# Designing an antibody Fv against a plasmid stabilization protein

Target, a plasmid stabilization protein from Burkholderiales: MSHKVKVLAYAKDDYREIRGYVKRKFGDKVWMTVEADFKKLLLQIADMPLAGFVPEEIEALGLVHYRQRLVGQTRVIYQIKGEEIFVHMFVDTGKDFASVLYDRLMSK

Starting Fv, numbered sequentially along each chain: VH: QVQLVQSGAEVKKPGASVKVSCKASGYNFILHAYHWVRQAPGQGLEWMGRIVPIRDWIKYAPRLQDRVTMTRDTSTSTVYMELSSLRSEDTAVYYCARAGNESLKYWGQGTTVTVSS VL: DVVMTQSPLSLPVTLGQPASISCKSSQSLQNPDGQNALNWFQQRPGQSPRRLIYWASNRDSGVPDRFSGSGSGTDFTLKISRVEAEDVGVYYCMQSFQKPYTFGQGTRLEIK

Predicted starting complex, target first:
């Protein structure tokens, strides 16, 4: 039985930024491939949420039930809550992940 | 800019201990993992362990776990590595490094520790 | 522990010529997403190590594009398309797939 995946508002903003960058830099054909990869990954997360990796940065912050998957240079960070899955962010691997993670999830 | 500045060179006798400091400058000291790596003269690199200051979360290399202690002082943005019961084979340059991308992204200048009778 | 084996250990190269360094791991470094926890470092004479490549093929910022990493699973390669005088030093691969992190023995690159 698949879990229900919800992409949170900040993560939708992240996704739009990635789409804009890829389209401008590499064109629509490359974006179509990248978009297909993201859609496939979200289906895999829904089907096998525990297959995701737990980065050391997440463990260090005590963020239980958070996991990561990767599409190219993008981390997809999601939280498992029962039968629901919340996608919190899409983060470029070149960014300071510990800081982005803390700012998005801990500094409220 | 991220910088890691280590304490100065040390000369120790066998059986003593040494404590090397690594002061981080830049934002978010407590959020990052800090690793220690050593290099004996003319030799390769050996990972010793790492500490994540926010939770004082530590992992030691199994070969050294009985002799190494890693600590931090959040008020000074400093991590420490202490190696006890020193032997001549502990003569090395000791590096601190800050993690990034499941790797060792930023490196300190190194601290030479000489163990001689 | 994961054993990392580099070859060659000594690599004399003529200026402007390509160089290639091999690194093999005793087990796969690949995660389910296809990323490999394999890193390359350069240590110039008298200096600290500097990261060149992370995740097998990702060049760090400020690293010249003549450096490239490739490979997957257990077999990895660092290439320098045209060796320059500043490239002299020792090159190390390191696996960060599991702790303890482990390094290859190093490859000393020299200009002949």
């Amino acid at each position: 039985m698949s879990h229900k995946v919800k992409v949170l508002a900040y993560a939708k903003d992240d996704y739009r930024e990635i789409r804009g960058y890829v389209k401008r830099k590499f064109g629509d054909k490359v974006w179509m491939t990248v978009e297909a990869d993201f859609k496939k990954l979200l289906l895999q997360i829904a089907d096998m949420p525990l297959a995701g990796f737990v980065p050391e940065e997440i463990e260090a912050l005590g963020l239980v039930h958070y996991r990561q998957r990767l599409v190219g240079q993008t981390r997809v960070i999601y939280q498992i809550k029962g039968e629901e899955i919340f996608v919190h962010m899409f983060v470029d691997t070149g960014k300071d992940f510990a800081s982005v993670l803390y700012d998005r999830l801990m500094s409220k | 800019q991220v910088q890691l500045v280590q304490s100065g060179a040390e000369v120790k006798k066998p059986g003593a201990s040494v404590k090397v400091s690594c002061k981080a400058s830049g934002y978010n000291f407590i959020l990052h993992a800090y690793h220690w790596v050593r290099q004996a003269p003319g030799q390769g690199l050996e990972w010793m362990g790492r500490i994540v200051p926010i939770r004082d979360w530590i992992k030691y290399a199994p070969r050294l776990q009985d002799r190494v202690t890693m600590t931090r002082d959040t008020s000074t943005s400093t991590v420490y590595m202490e190696l006890s019961s020193l032997r001549s084979e502990d003569t090395a340059v000791y590096y601190c490094a800050r993690a990034g991308n499941e790797s060792l992204k930023y490196w300190g200048q190194g601290t030479t520790v000489t163990v001689s009778s | 522990d994961v054993v990392m084996t580099q070859s060659p250990l000594s690599l004399p190269v003529t200026l402007g010529q390509p160089a290639s360094i091999s690194c093999k791991s005793s087990q796969s470094l690949q995660n389910p997403d296809g990323q490999n926890a394999l890193n390359w470092f350069q240590q110039r004479p008298g200096q600290s190590p500097r990261r060149l490549i992370y995740w097998a093929s990702n060049r760090d910022s400020g690293v010249p594009d003549r450096f490239s990493g490739s490979g997957s699973g257990t077999d990895f390669t660092l290439k320098i398309s045209r060796v320059e005088a500043e490239d002299v030093g020792v090159y190390y691969c390191m696996q960060s797939f599991q702790k303890p992190y482990t390094f290859g023995q190093g490859t000393r690159l020299e200009i002949k």

All structures here are computed models, and every binding outcome is predicted from them rather than measured.

## Variant 1

Q: What does heavy Trp57→Tyr / heavy Asn101→Asp / light Gln35→Arg do to the starting design, the first parent?

A: Predicted affinity is about the same, so the parent stays. Heavy Tyr57 in CDR-H2 trades packing against target Glu56 for a hydrogen bond to target Glu59. The other mutations lose hydrogen bonds to the target backbone at Thr93 and Gly72, so gains and losses may cancel.

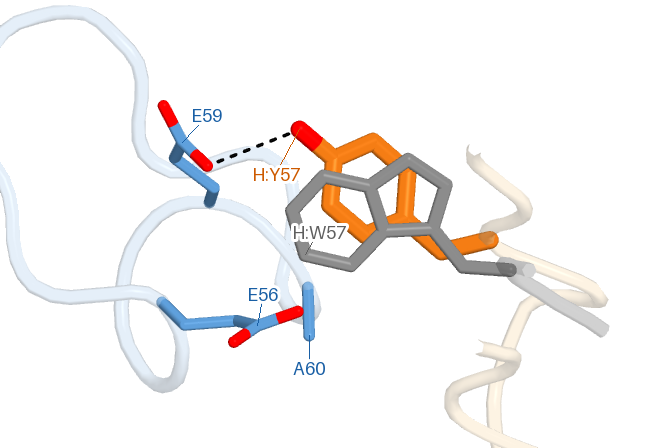
Heavy Trp57→Tyr, with the old side chain gray, the new one orange, and target Glu56, Glu59 and Ala60 blue. Throughout, dashed lines are the polar contacts of just the one model drawn; the text counts only contacts that most of the models share.

## Variant 2

Q: How does light Trp55→Ser in CDR-L2 fare?

A: Predicted affinity is lower, and the parent stays. Tryptophan rests against target Leu70 and Thr93, whereas little serine makes no lasting contact. Uncovering that patch probably explains the cost.

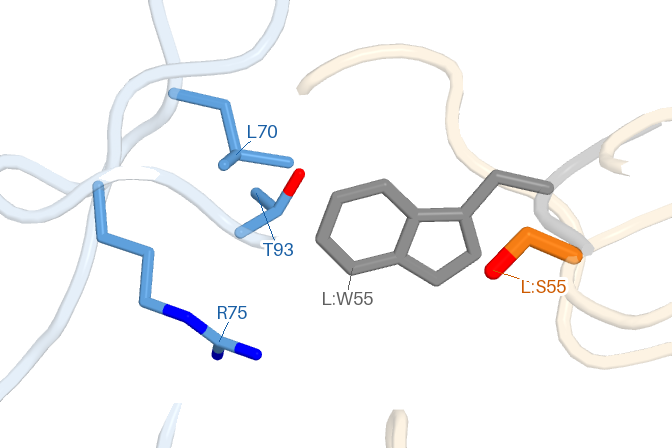
Light Trp55→Ser with target Leu70, Arg75 and Thr93.

## Variant 3

Q: What follows from light Lys99→Arg in CDR-L3?

A: The variant has lower predicted affinity and is dropped. Lysine forms a salt bridge with target Glu56. Arginine keeps the charge, but this complex cannot be modeled reliably, leaving the cause unclear.

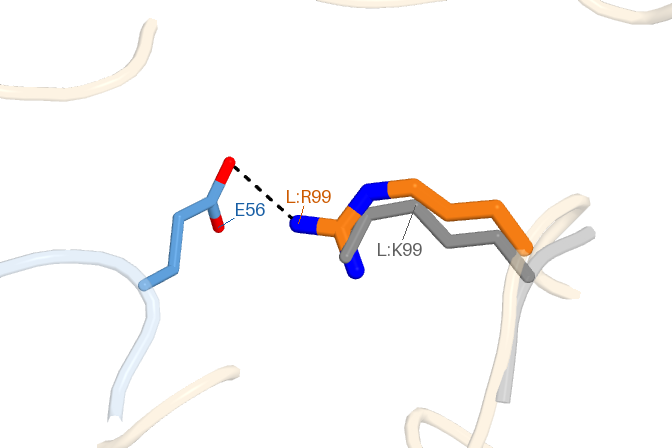
Light Lys99→Arg with target Glu56.

## Variant 4

Q: What does heavy Leu31→Ile in CDR-H1 do?

A: Predicted affinity is higher, making this the new parent. Both isomers lie against target Ala98 and Tyr102, and some polar contacts disappear elsewhere, so the contacts do not explain the gain. Isoleucine's branching nearer the backbone may fit this hydrophobic site better.

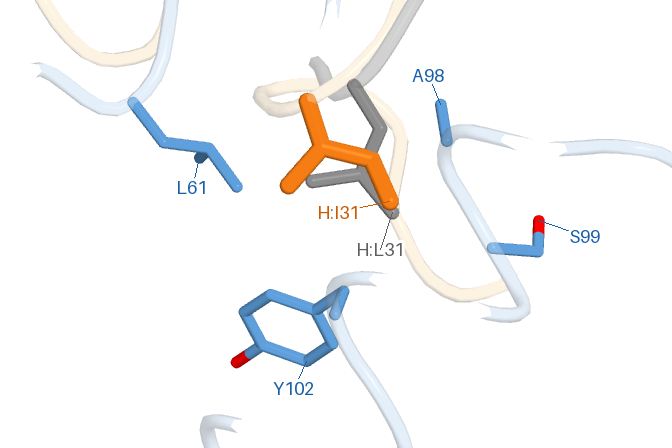
Heavy Leu31→Ile with target Leu61, Ala98, Ser99 and Tyr102.

## Variant 5

Q: How does heavy Asn28→Val / heavy Ile31→Leu / heavy Arg50→Tyr compare with the parent?

A: Its predicted affinity is far lower, so it is discarded. No trustworthy model shows the new contacts. Tyrosine cannot reproduce the salt bridge from heavy Arg50 to target Glu56, and leucine undoes the previous gain; both may contribute.

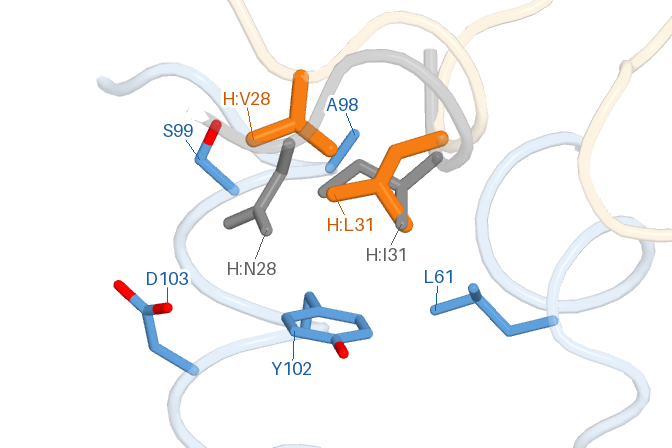
Heavy Ile31→Leu / heavy Asn28→Val with target Ala98, Ser99, Tyr102 and Asp103.

## Variant 6

Q: What comes of heavy Trp57→Tyr / heavy Gly100→His / light Pro32→Ile?

A: Predicted affinity is higher, and all three carry forward. In CDR-H3, where glycine made no lasting contact, heavy His100 hydrogen-bonds to the backbone of target Thr93, Gly94 and Lys95. A polar ring plausibly suits this loop. However, heavy Tyr57 also bonds to target Glu59, and light Ile32 grazes target Ala51 and Arg69, so no single mutation earns the credit.

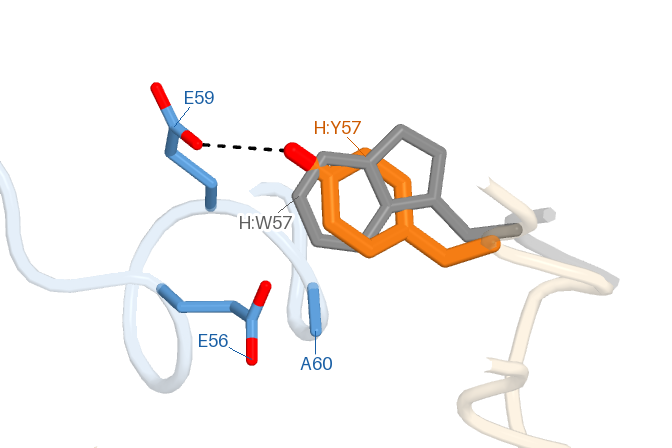
Heavy Trp57→Tyr with target Glu56, Glu59 and Ala60.

## Variant 7

Q: What is the effect of heavy Ile31→Leu / heavy Tyr57→Asp / light Ile32→Pro?

A: Much lower predicted affinity leaves the parent in place. Heavy Asp57 loses contact with target Glu59 and Ala60, and that acidic helix may repel it. Heavy Leu31 loses target Ser99, while light residue 32 remains marginal to the interface.

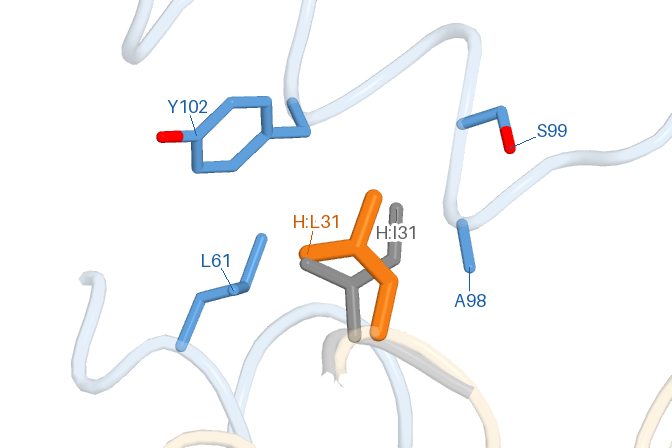
Heavy Ile31→Leu with target Leu61, Ala98, Ser99 and Tyr102.

## Variant 8

Q: How does heavy His35→Tyr / heavy Glu102→His / light Trp55→Asn fare?

A: Predicted affinity is far lower; the parent stays. Both new heavy residues hydrogen-bond to target Glu56, and a negative charge near target Glu57 disappears. Yet light Asn55 loses tryptophan's contact with target Thr93, a likely cost given variant 2.

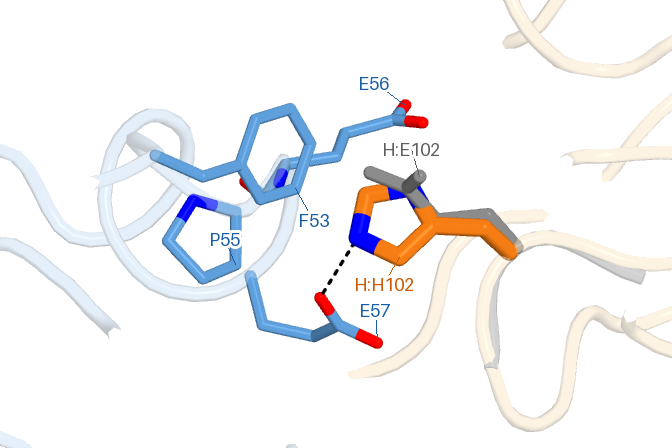
Heavy Glu102→His with target Phe53, Pro55, Glu56 and Glu57.

## Variant 9

Q: What happens with heavy Lys105→Leu in CDR-H3?

A: Predicted affinity is essentially unchanged, and the parent is kept. Neither side chain steadily touches the target, which probably makes the lost charge unimportant.

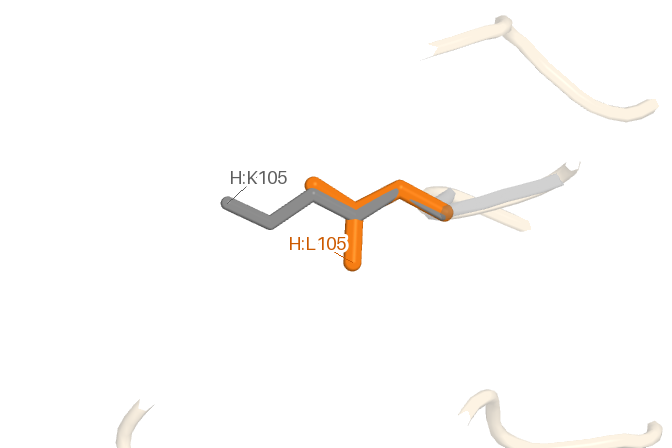
Heavy Lys105→Leu, with no target residue near enough to draw.

## Variant 10

Q: What does heavy Ile31→Leu / heavy His35→Phe / heavy Glu102→Asn do?

A: It lowers predicted affinity and is dropped. Heavy Asn102 only brushes target Glu56, losing glutamate's packing and backbone hydrogen bond, and heavy Phe35 makes no lasting contact. Heavy Leu31 again loses target Ser99, and the salt bridge from heavy Arg98 to target Asp96 breaks. Any of these could matter.

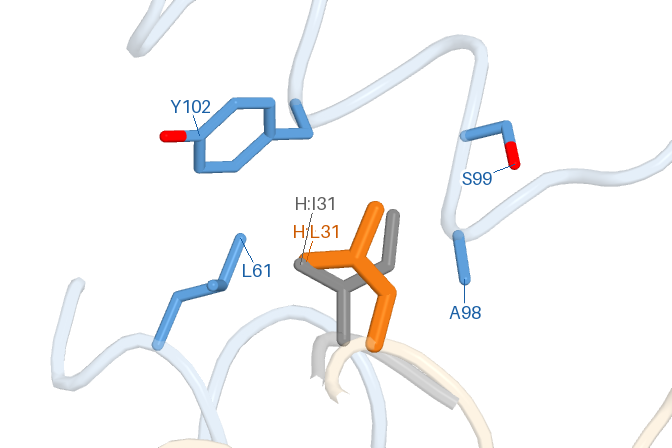
Heavy Ile31→Leu with target Leu61, Ala98, Ser99 and Tyr102.

## Variant 11

Q: What follows from heavy Tyr57→Ser / heavy His100→Phe / light Ala37→Ser?

A: Predicted affinity stays about level, and the parent remains. Heavy Ser57 merely grazes target Ala60, and light residue 37 stays off the interface. Heavy Phe100 replaces histidine's hydrogen bonds with packing against target Lys95 and Asp96. Either this compensates, or the lost contacts matter less than they appear to.

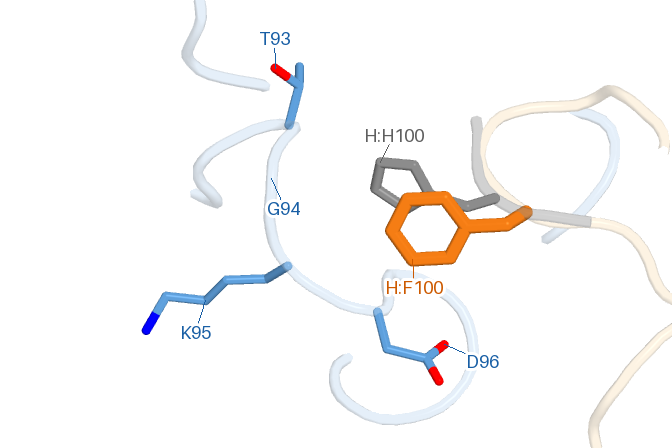
Heavy His100→Phe with target Thr93, Gly94, Lys95 and Asp96.

## Variant 12

Q: How does heavy Asn28→His / light Ile32→Val / light Asp33→Tyr compare?

A: With far lower predicted affinity, it is discarded. Heavy His28 gains a hydrogen bond to target Asp103, and light Tyr33 reaches target Ala51 and Phe53, while light Val32 loses touch. Gone too are light Asp33's salt bridge to target Arg69 and hydrogen bond to the target Leu70 backbone, which may outweigh the additions.

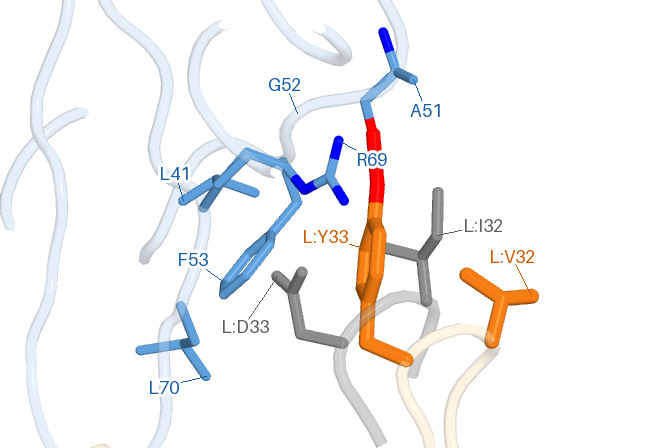
Light Asp33→Tyr / light Ile32→Val with target Ala51, Phe53, Arg69 and Leu70.

## Variant 13

Q: What comes of heavy Ile31→Leu / heavy Tyr57→Asn / light Gln35→Arg?

A: Predicted affinity is much lower, so the parent stands. Light Arg35 gains a backbone hydrogen bond to target Gly72, but heavy Asn57 scarcely reaches target Glu59 and Ala60. Heavy Leu31 loses target Ser99, and heavy Arg98 loses its salt bridge to target Asp96. These losses may add up.

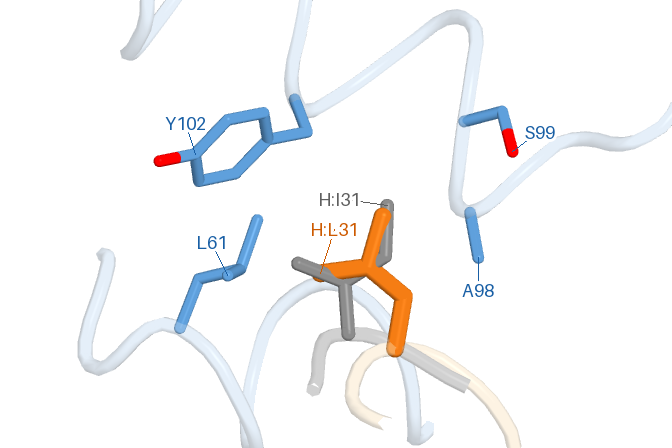
Heavy Ile31→Leu with target Leu61, Ala98, Ser99 and Tyr102.

## Variant 14

Q: What is the effect of heavy Val52→Ile / light Gln35→Tyr / light Tyr54→Leu?

A: Higher predicted affinity makes this the parent. The longer heavy Ile52 keeps target Ala60 and also reaches target Glu56. Light Tyr35 lies against target Leu70 and adds a hydrogen bond to the target Gly72 backbone. Light Leu54, in the framework, gives up faint contacts with target Thr93 and Gly94. Fuller packing may help, though no mutation is isolated.

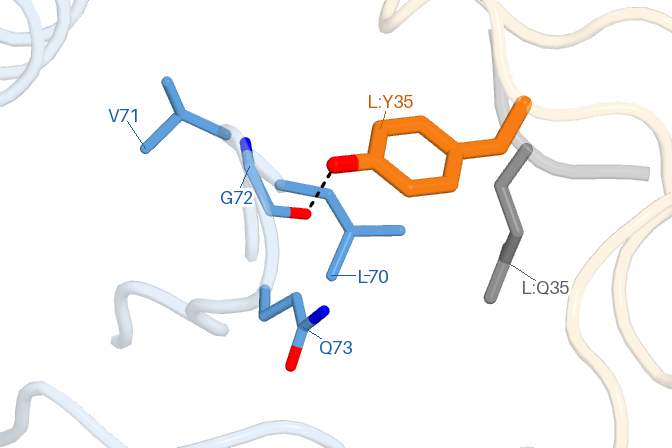
Light Gln35→Tyr with target Leu70, Val71, Gly72 and Gln73.

## Variant 15

Q: What happens with heavy Ile31→Trp / heavy Ile52→Lys / light Trp55→His?

A: Predicted affinity is far lower, and the parent stays. The model is too uncertain to show new contacts. Bulk near target Ala98 and Tyr102, charge near target Ala60, and a smaller ring over target Leu70 could each disturb the parent's packing.

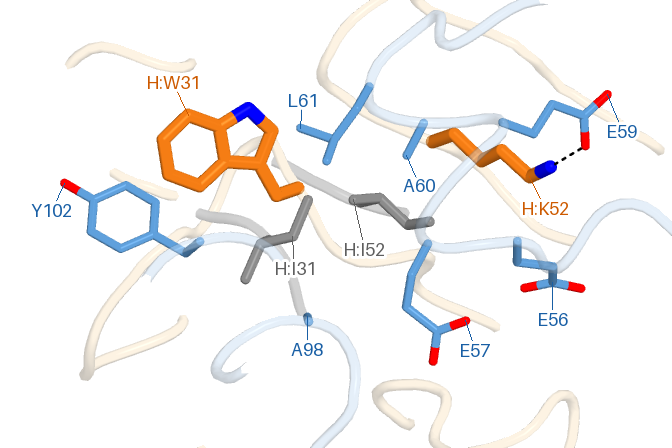
Heavy Ile31→Trp / heavy Ile52→Lys with target Glu56, Ala60, Leu61, Ala98 and Tyr102.

## What the predictions favor

Variant 14 is the best design, with far higher predicted affinity than the start. It carries heavy Leu31→Ile / Val52→Ile / Trp57→Tyr / Gly100→His and light Pro32→Ile / Gln35→Tyr / Tyr54→Leu.

Final Fv: VH: QVQLVQSGAEVKKPGASVKVSCKASGYNFIIHAYHWVRQAPGQGLEWMGRIIPIRDYIKYAPRLQDRVTMTRDTSTSTVYMELSSLRSEDTAVYYCARAHNESLKYWGQGTTVTVSS VL: DVVMTQSPLSLPVTLGQPASISCKSSQSLQNIDGYNALNWFQQRPGQSPRRLILWASNRDSGVPDRFSGSGSGTDFTLKISRVEAEDVGVYYCMQSFQKPYTFGQGTRLEIK

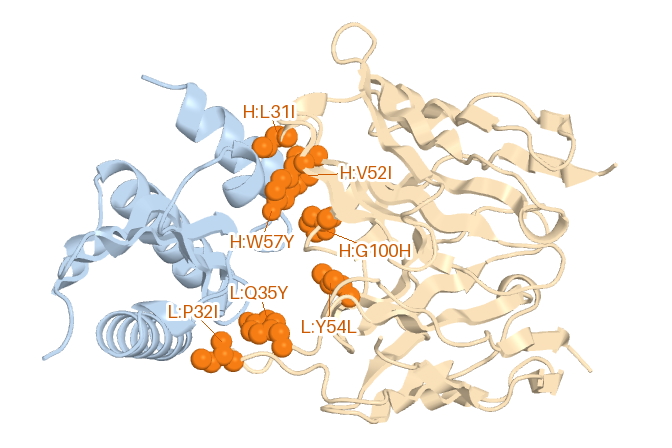
The final complex, with the target pale blue, the binder pale orange, and side chains that differ from the start as orange spheres.

Single mutations give the clearest preferences: heavy Ile31 against target Ala98 and Tyr102, the broad ring of light Trp55 over target Leu70 and Thr93, and light Lys99 beside target Glu56.

Combined mutations suggest keeping complementary charges: heavy Arg50 at target Glu56, heavy Arg98 at target Asp96, and light Asp33 at target Arg69. They also tentatively favor aliphatic heavy Ile52 at target Ala60, aromatic light Tyr35 at target Leu70, and a ring at heavy 100 along the target Thr93–Asp96 loop. Heavy Tyr57 suits target Glu59 and Ala60, although serine is tolerated in one combination.

The predictions argue against leucine at heavy 31, arginine at light 99, smaller side chains at light 55 and, less certainly, trading established salt bridges for extra packing.